Q: The target is a tetratricopeptide repeat protein from Mesorhizobium, possibly just one domain of it: MNHCPAPWSRLAIEYQALGRHAEAANAFRKVLELNPDLPGAQYGLGRSLAQLRELEEAAKVLSAVQDRSDPALRAKARIQLNKLKQDMNPSYIRMIPPERTSPTFAQASIASSLNPR

The starting design is an 82-residue minibinder: MSDLDDLSLDELLRRLERVVEAYADALAGAMSPGDQREFQEKVDRRPAGQVDPDEDDADPELREAAREFRALMRALRRRRRR

Where do the two meet?

A: Binder helix 1 runs from target R20 and Y15, across L11, W8 and P7, to H3 and C4. Helix 2 covers target A6, S9 and G40, while helix 3 and the tail reach target R10, E14 and L18. All structures and effects on binding here are computed, not measured. Each mutant is compared with the reference, the best design so far.

Q: Is binding preserved, improved or reduced following Q50→M/L76→Y in the binder?

A: Greatly reduced, in the prediction. On helix 3, Y76 keeps leucine's packing against target E14 and L18 and adds hydrogen bonds to E14. Loop residue 50 gives up a faint contact with target R10, and binder A24 loses its backbone hydrogen bond to target C4. These changes do not readily explain so large a drop.

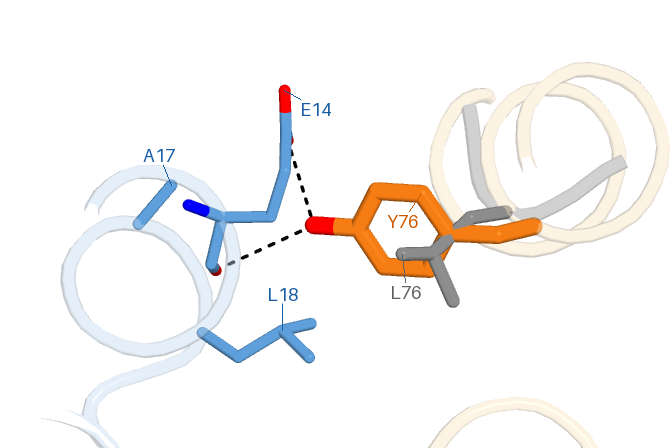
L76→Y beside target E14, A17 and L18, with the old side chain gray, the new one orange and target residues blue. Here and below, any dashes link polar atoms that lie close in one sampled model; the discussion ignores those that don't recur across predictions.

Q: What's the binding verdict on E17→I/L76→Q?

A: Unfavorable: weaker predicted binding. E17, on helix 1, lies against target L11 and hydrogen-bonds to target Y15. Isoleucine cannot make that bond and only grazes the patch. Q76 keeps target E14 but loses L18, so either mutation could contribute.

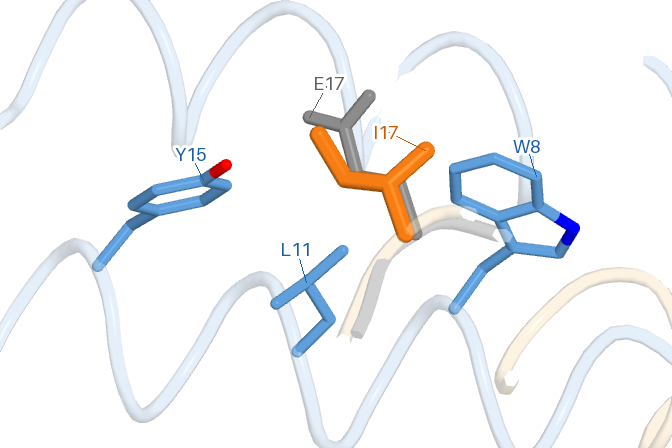
E17→I with target W8, L11 and Y15.

Q: Tell me whether E21→I/D44→Y/F69→L leaves binding better or worse.

A: Far worse, as modelled. In the reference, E21 rests on target W8, D44 on target G40 and F69 on target R10. The mutant cannot be placed on the target reliably, so there are no new contacts to interpret.

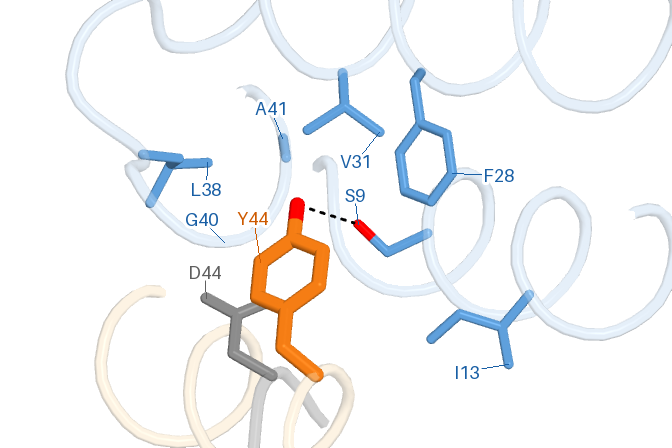
D44→Y among target S9, I13, F28, L38 and G40.

Q: Would swapping the reference for E21→K/F69→L improve binding?

A: No, a predicted setback. K21 still lies against target W8, but L69 on helix 3 loses phenylalanine's contact with target R10, and binder P47 leaves target I13. Leucine may lack the reach, although the charge reversal at 21 could also matter.

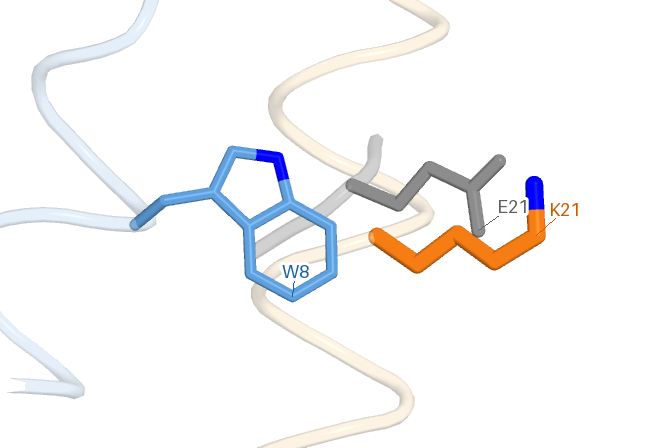
E21→K next to target W8.

Q: Imagine a binder that differs from the reference only by V20→A/A48→Y. How does its affinity compare?

A: Higher predicted affinity, and it becomes the reference. On helix 1, V20 touches target P7, W8 and L11, whereas alanine touches only W8. In the loop, Y48 reaches target I13, where alanine has no lasting contact. Binder E17 gains target W8 and binder F69 gains target P7, though binder A24 loses its backbone bond to target C4. A smaller residue 20 may let its neighbors settle closer, or the tyrosine may supply the gain.

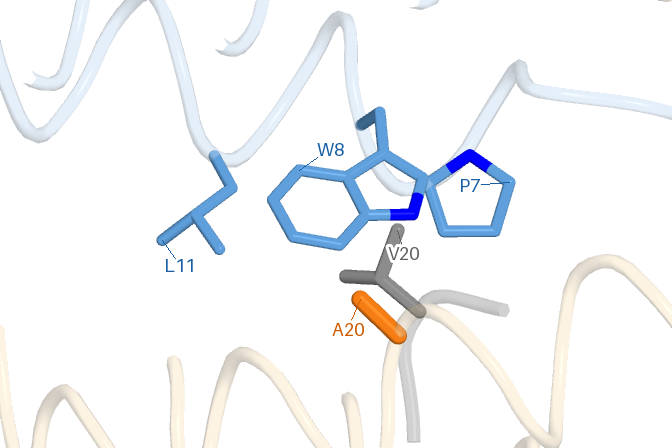
V20→A facing target P7, W8 and L11.

Q: Does L13→W/R80→K preserve, improve or reduce binding?

A: It reduces predicted binding. W13 on helix 1 adds target L11 and E14 to leucine's partners, Y15, L18 and R20. K80 retains the salt bridge to target E14 but loses target A17. Tryptophan's wider coverage need not mean a better fit, and the contacts leave the cause unclear.

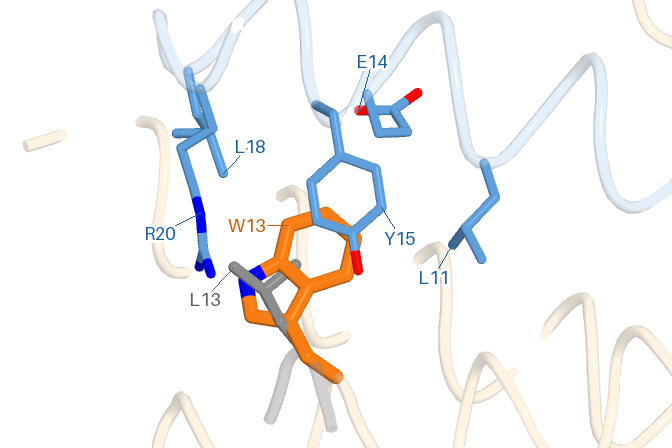
L13→W with target L11, E14, Y15, L18 and R20.

Q: What's the verdict on L16→S/A24→S?

A: Favorable: stronger computed binding, so both helix 1 mutations carry forward. Residue 16 touches target L11 either way. A24 rests on target P7, while S24 hydrogen-bonds to the backbone of target C4. A small hydroxyl plausibly suits this exposed loop backbone, though its effect cannot be separated from that of S16.

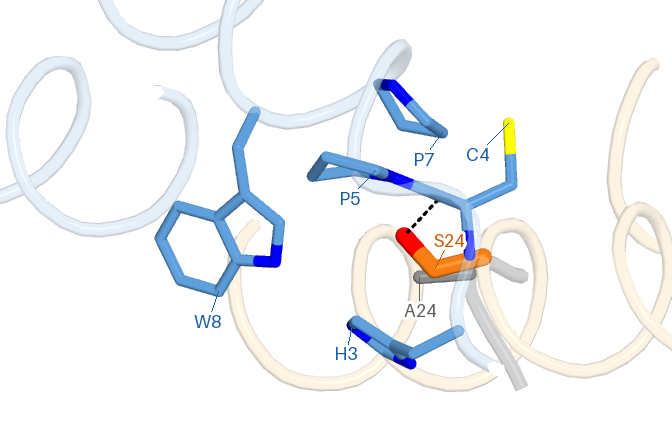
A24→S near target H3, C4, P5, P7 and W8.

Q: Is binding better or worse with L7→M/A28→G/G29→R?

A: Neither; predicted binding is about equal, and the reference stays. Residue 7 remains off the interface. G28 lacks the methyl that rests on target H3, and R29 only brushes target N2. Binder D25 picks up packing against target H3, perhaps offsetting losses on helix 2, which include the bond from D44 to the backbone of target G40.

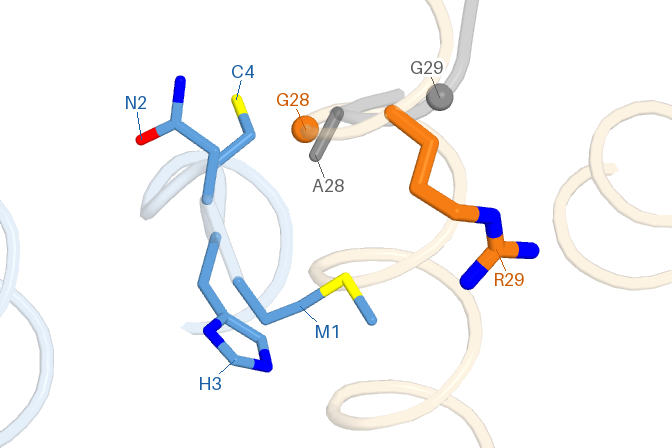
A28→G/G29→R beside target M1, N2, H3 and C4.

Q: Would D10→G/R79→K be an improvement on the reference?

A: No, it is expected to bind less well. Glycine removes the salt bridge from D10 to target R20, while K79 loses only a glancing contact with target L18. The missing charge pair seems the likelier cause, and glycine may also loosen helix 1.

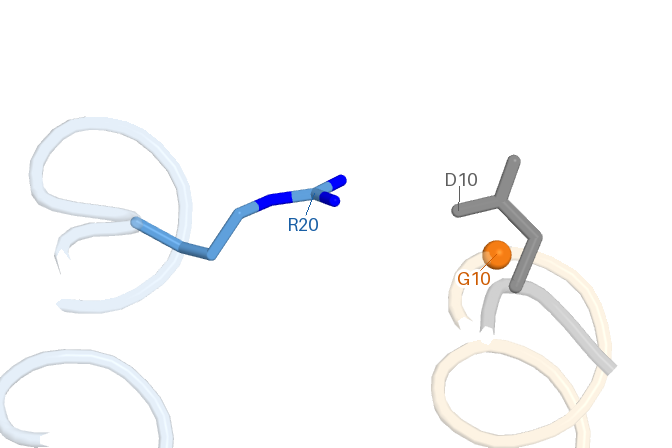
D10→G opposite target R20.

Q: Suppose the only difference is E17→M/Q36→E. How does affinity compare?

A: Much lower, by prediction. M17 keeps target W8 but loses L11 and Y15, hydrogen bond included. On helix 2, E36 gives up glutamine's contact with target C4, and binder D44 and P47 also shed contacts. As with isoleucine, this suggests that position 17 needs a polar tip for the tyrosine hydroxyl.

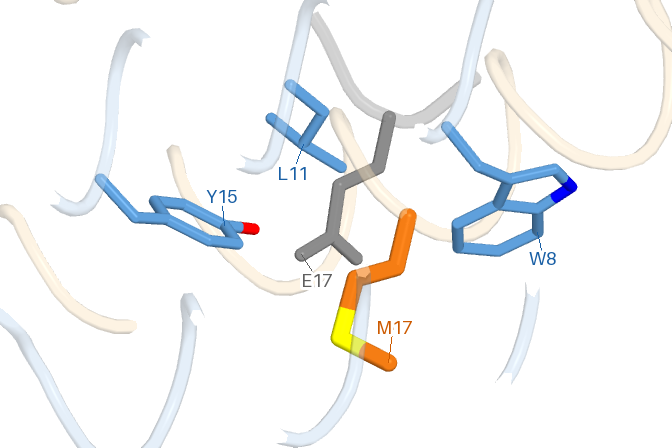
E17→M with target W8, L11 and Y15.

Q: Is binding preserved, improved or reduced following Q40→N/V43→K/L76→K?

A: Sharply reduced, as computed. In the reference, Q40 hydrogen-bonds to the backbone of target A6, V43 leans on that same alanine, and L76 meets target E14. None of the replacements holds a contact, the binder shifts, and its R80 loses the salt bridge to target E14. Asparagine may be too short, and lysine may suit these packing sites poorly.

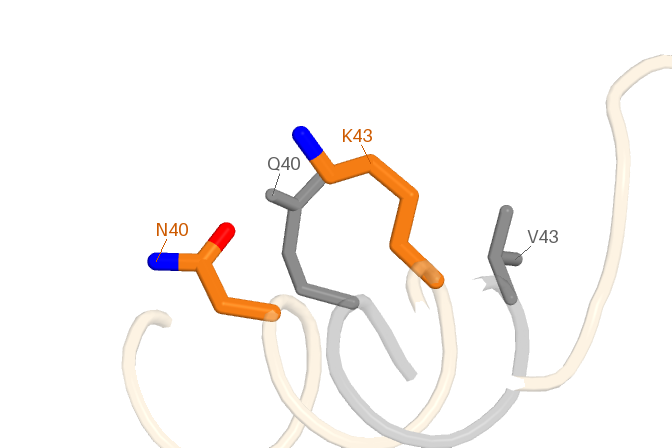
Q40→N/V43→K, with the old binder laid onto the new pose and no target residue near enough to draw.

Q: What's the binding verdict on S24→F/Q40→M/R80→H?

A: Unfavorable: weaker modelled binding. F24 trades the bond to target C4 for packing against target W8 and L34. M40 trades the bond to target A6 for contact with target L38, and H80 makes no salt bridge to target E14. The binder also shifts, perhaps to accommodate the phenyl ring.

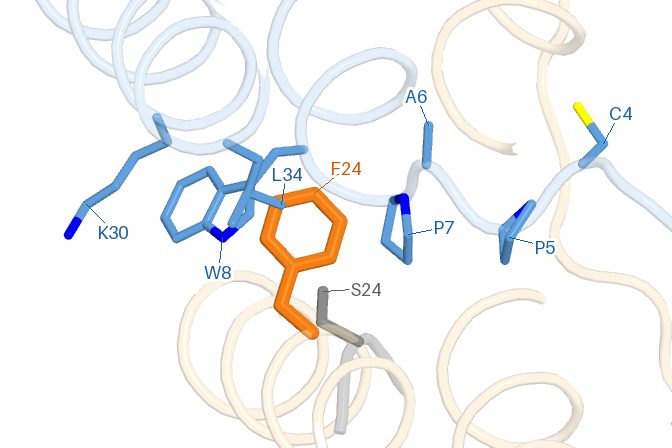
S24→F among target C4, P7, W8, K30 and L34.

Q: Tell me whether F69→Q/R80→Y binds better or worse.

A: Worse, in the prediction. Q69 keeps target P7 and R10 and adds a hydrogen bond to the P7 backbone. Y80 retains target L18 but loses A17 and the E14 salt bridge. Binder D44 also loses its bonds to the backbone of target G40 and A41, so the cost may be spread across the interface.

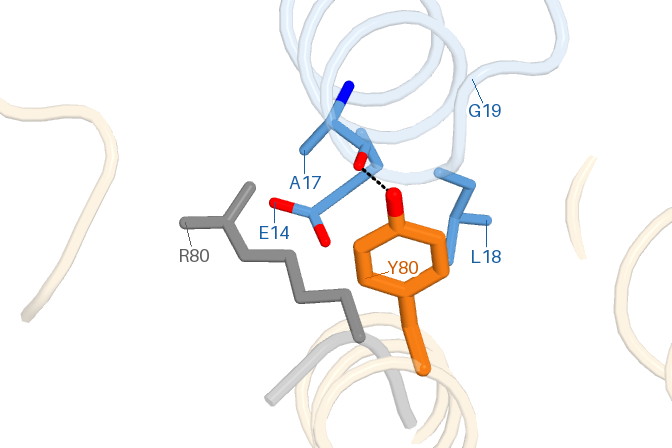
R80→Y beside target E14, A17, L18 and G19.

Q: Would swapping in L13→F/E21→H improve binding?

A: No, a computed setback. F13 extends from target Y15 onto L18 and R20, but binder D10 loses its salt bridge to that arginine, possibly because the ring intrudes. H21 merely skims target H3 and W8, where glutamate sits against W8.

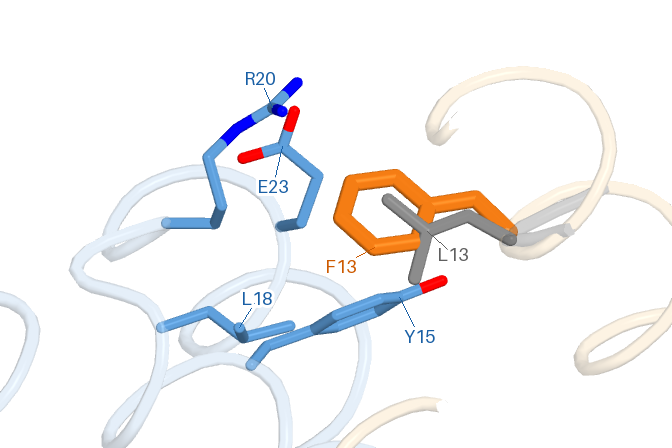
L13→F with target Y15, L18, R20 and E23.

Q: Imagine the reference with L13→M/A28→G/D44→M. How does its affinity compare?

A: Higher predicted affinity, making this the new reference. Where L13 touches only target Y15, M13 also reaches target R20 and E23 and makes a backbone hydrogen bond to Y15. G28 largely lets go of target H3. On helix 2, M44 exchanges aspartate's bonds to the target backbone for packing against target I13 and F28, a nonpolar patch that plausibly suits a flexible hydrophobic chain. The gain comes even though binder Y48 leaves target I13 and binder R80 loses its salt bridge.

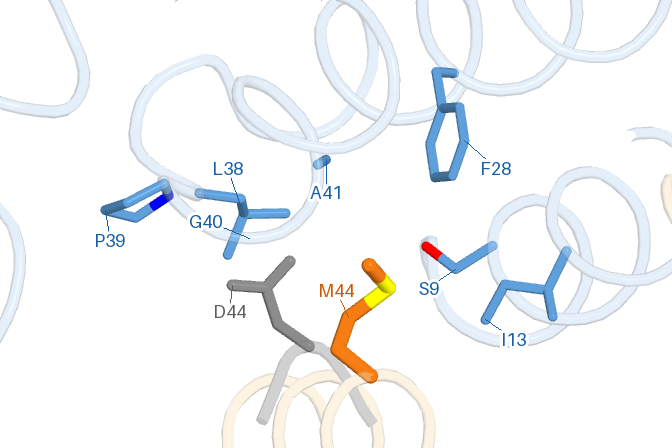
D44→M among target I13, F28, L38, G40 and A41.

Q: Does S16→I/S24→E preserve, improve or reduce binding?

A: It greatly reduces predicted binding. I16 still touches target L11. E24 hydrogen-bonds to target H3 and W8 but loses serine's side-chain bond to target C4. Along helix 1, M13 loses its bond to target Y15, and E17 its packing against target L11 and Y15. The larger side chains may keep the helix from seating.

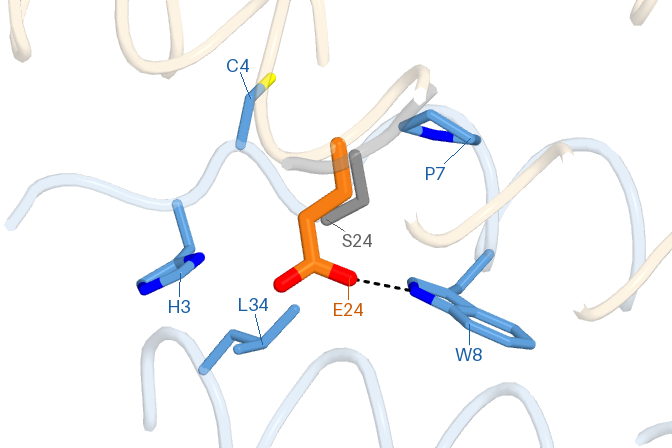
S24→E near target H3, C4, P7, W8 and L34.

Q: What's the verdict on M13→L/F69→M?

A: Unfavorable: binding is expected to weaken. Restoring leucine gives up target R20, E23 and the hydrogen bond to Y15. M69 keeps target P7 and R10, but binder P47 loses its backbone bond to that arginine. This fits a useful role for M13 without isolating it.

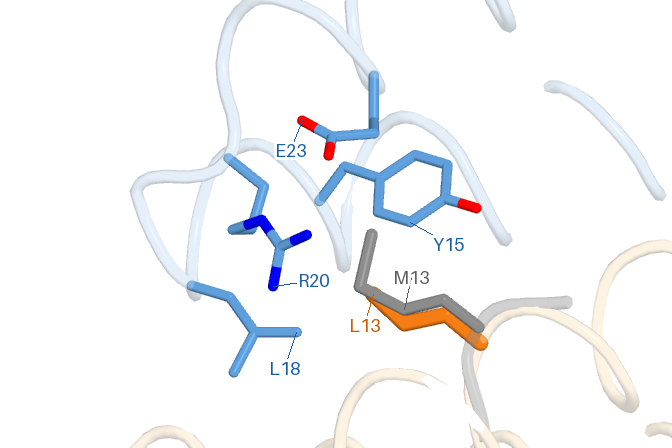
M13→L with target Y15, L18, R20 and E23.

Q: Does G28→Y/Q36→W leave binding better or worse?

A: Worse, as modelled. Y28 settles on target N2 and H3, which glycine hardly reaches, and W36 adds target H3 to the C4 contact. However, binder Q40 loses its hydrogen bonds to target A6 and S9. The rings may gain their packing at the expense of helix 2's polar fit.

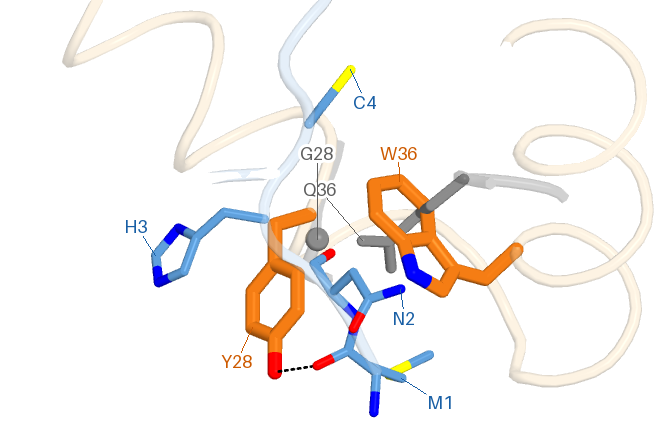
G28→Y/Q36→W beside target M1, N2, H3 and C4, with the old binder laid onto the new pose.

Q: Would swapping the reference for M13→Q/Q40→P/L76→V improve binding?

A: No, a large predicted setback. Q13 hydrogen-bonds to target R20 but loses target E23 and the bond to Y15. P40 cannot make glutamine's bonds to target A6 and S9, and proline may distort helix 2. The shorter V76 keeps target L18 but loses E14.

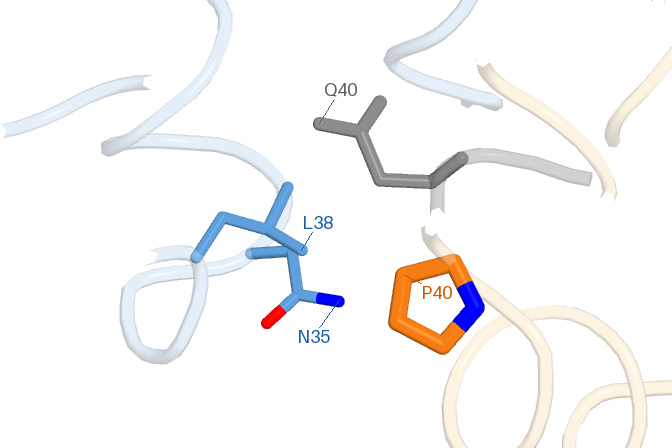
Q40→P near target N35 and L38, with the old binder laid onto the new pose.

Q: Which design comes out best overall?

A: The one carrying L13→M/L16→S/V20→A/A24→S/A28→G/D44→M/A48→Y. It is predicted to bind far better than the start, with a confidently modelled interface. Its sequence is: MSDLDDLSLDELMRRSERVAEAYSDALGGAMSPGDQREFQEKVMRRPYGQVDPDEDDADPELREAAREFRALMRALRRRRRR

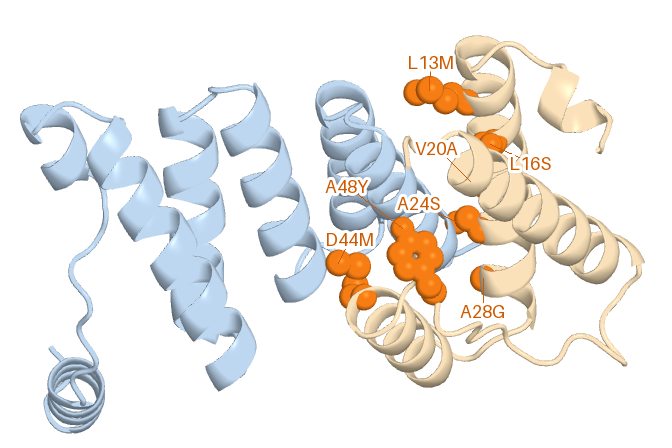
The final complex, with the target pale blue, the binder pale orange and side chains that differ from the start as orange spheres.

Q: What does this target want from a binder?

A: Every mutant combines mutations, so preferences at single positions are inferences. On helix 1, the predictions favor small residues facing target C4, P7, W8 and L11: binder S16, A20 and S24, whose hydroxyl bonds to the target backbone. They also favor polar partners of suitable reach: D10 for target R20, E17 for target Y15, and Q40 for target A6 and S9.

For packing, they favor flexible methionines at binder position 13, beside target Y15, and at 44, against target I13 and F28. Binder P47 and Y48 cover target I13 and E14, while helix 3 keeps F69 on target P7 and R10, and L76 on target E14 and L18.

They argue against aromatic rings at binder position 13, bulk at 24, nonpolar replacements at 17, paired rings at 28 and 36, and the substitutions seen at 40, 69 and 76. Extra contacts tend not to improve predicted binding when existing hydrogen bonds are lost, with the M44 design a notable exception.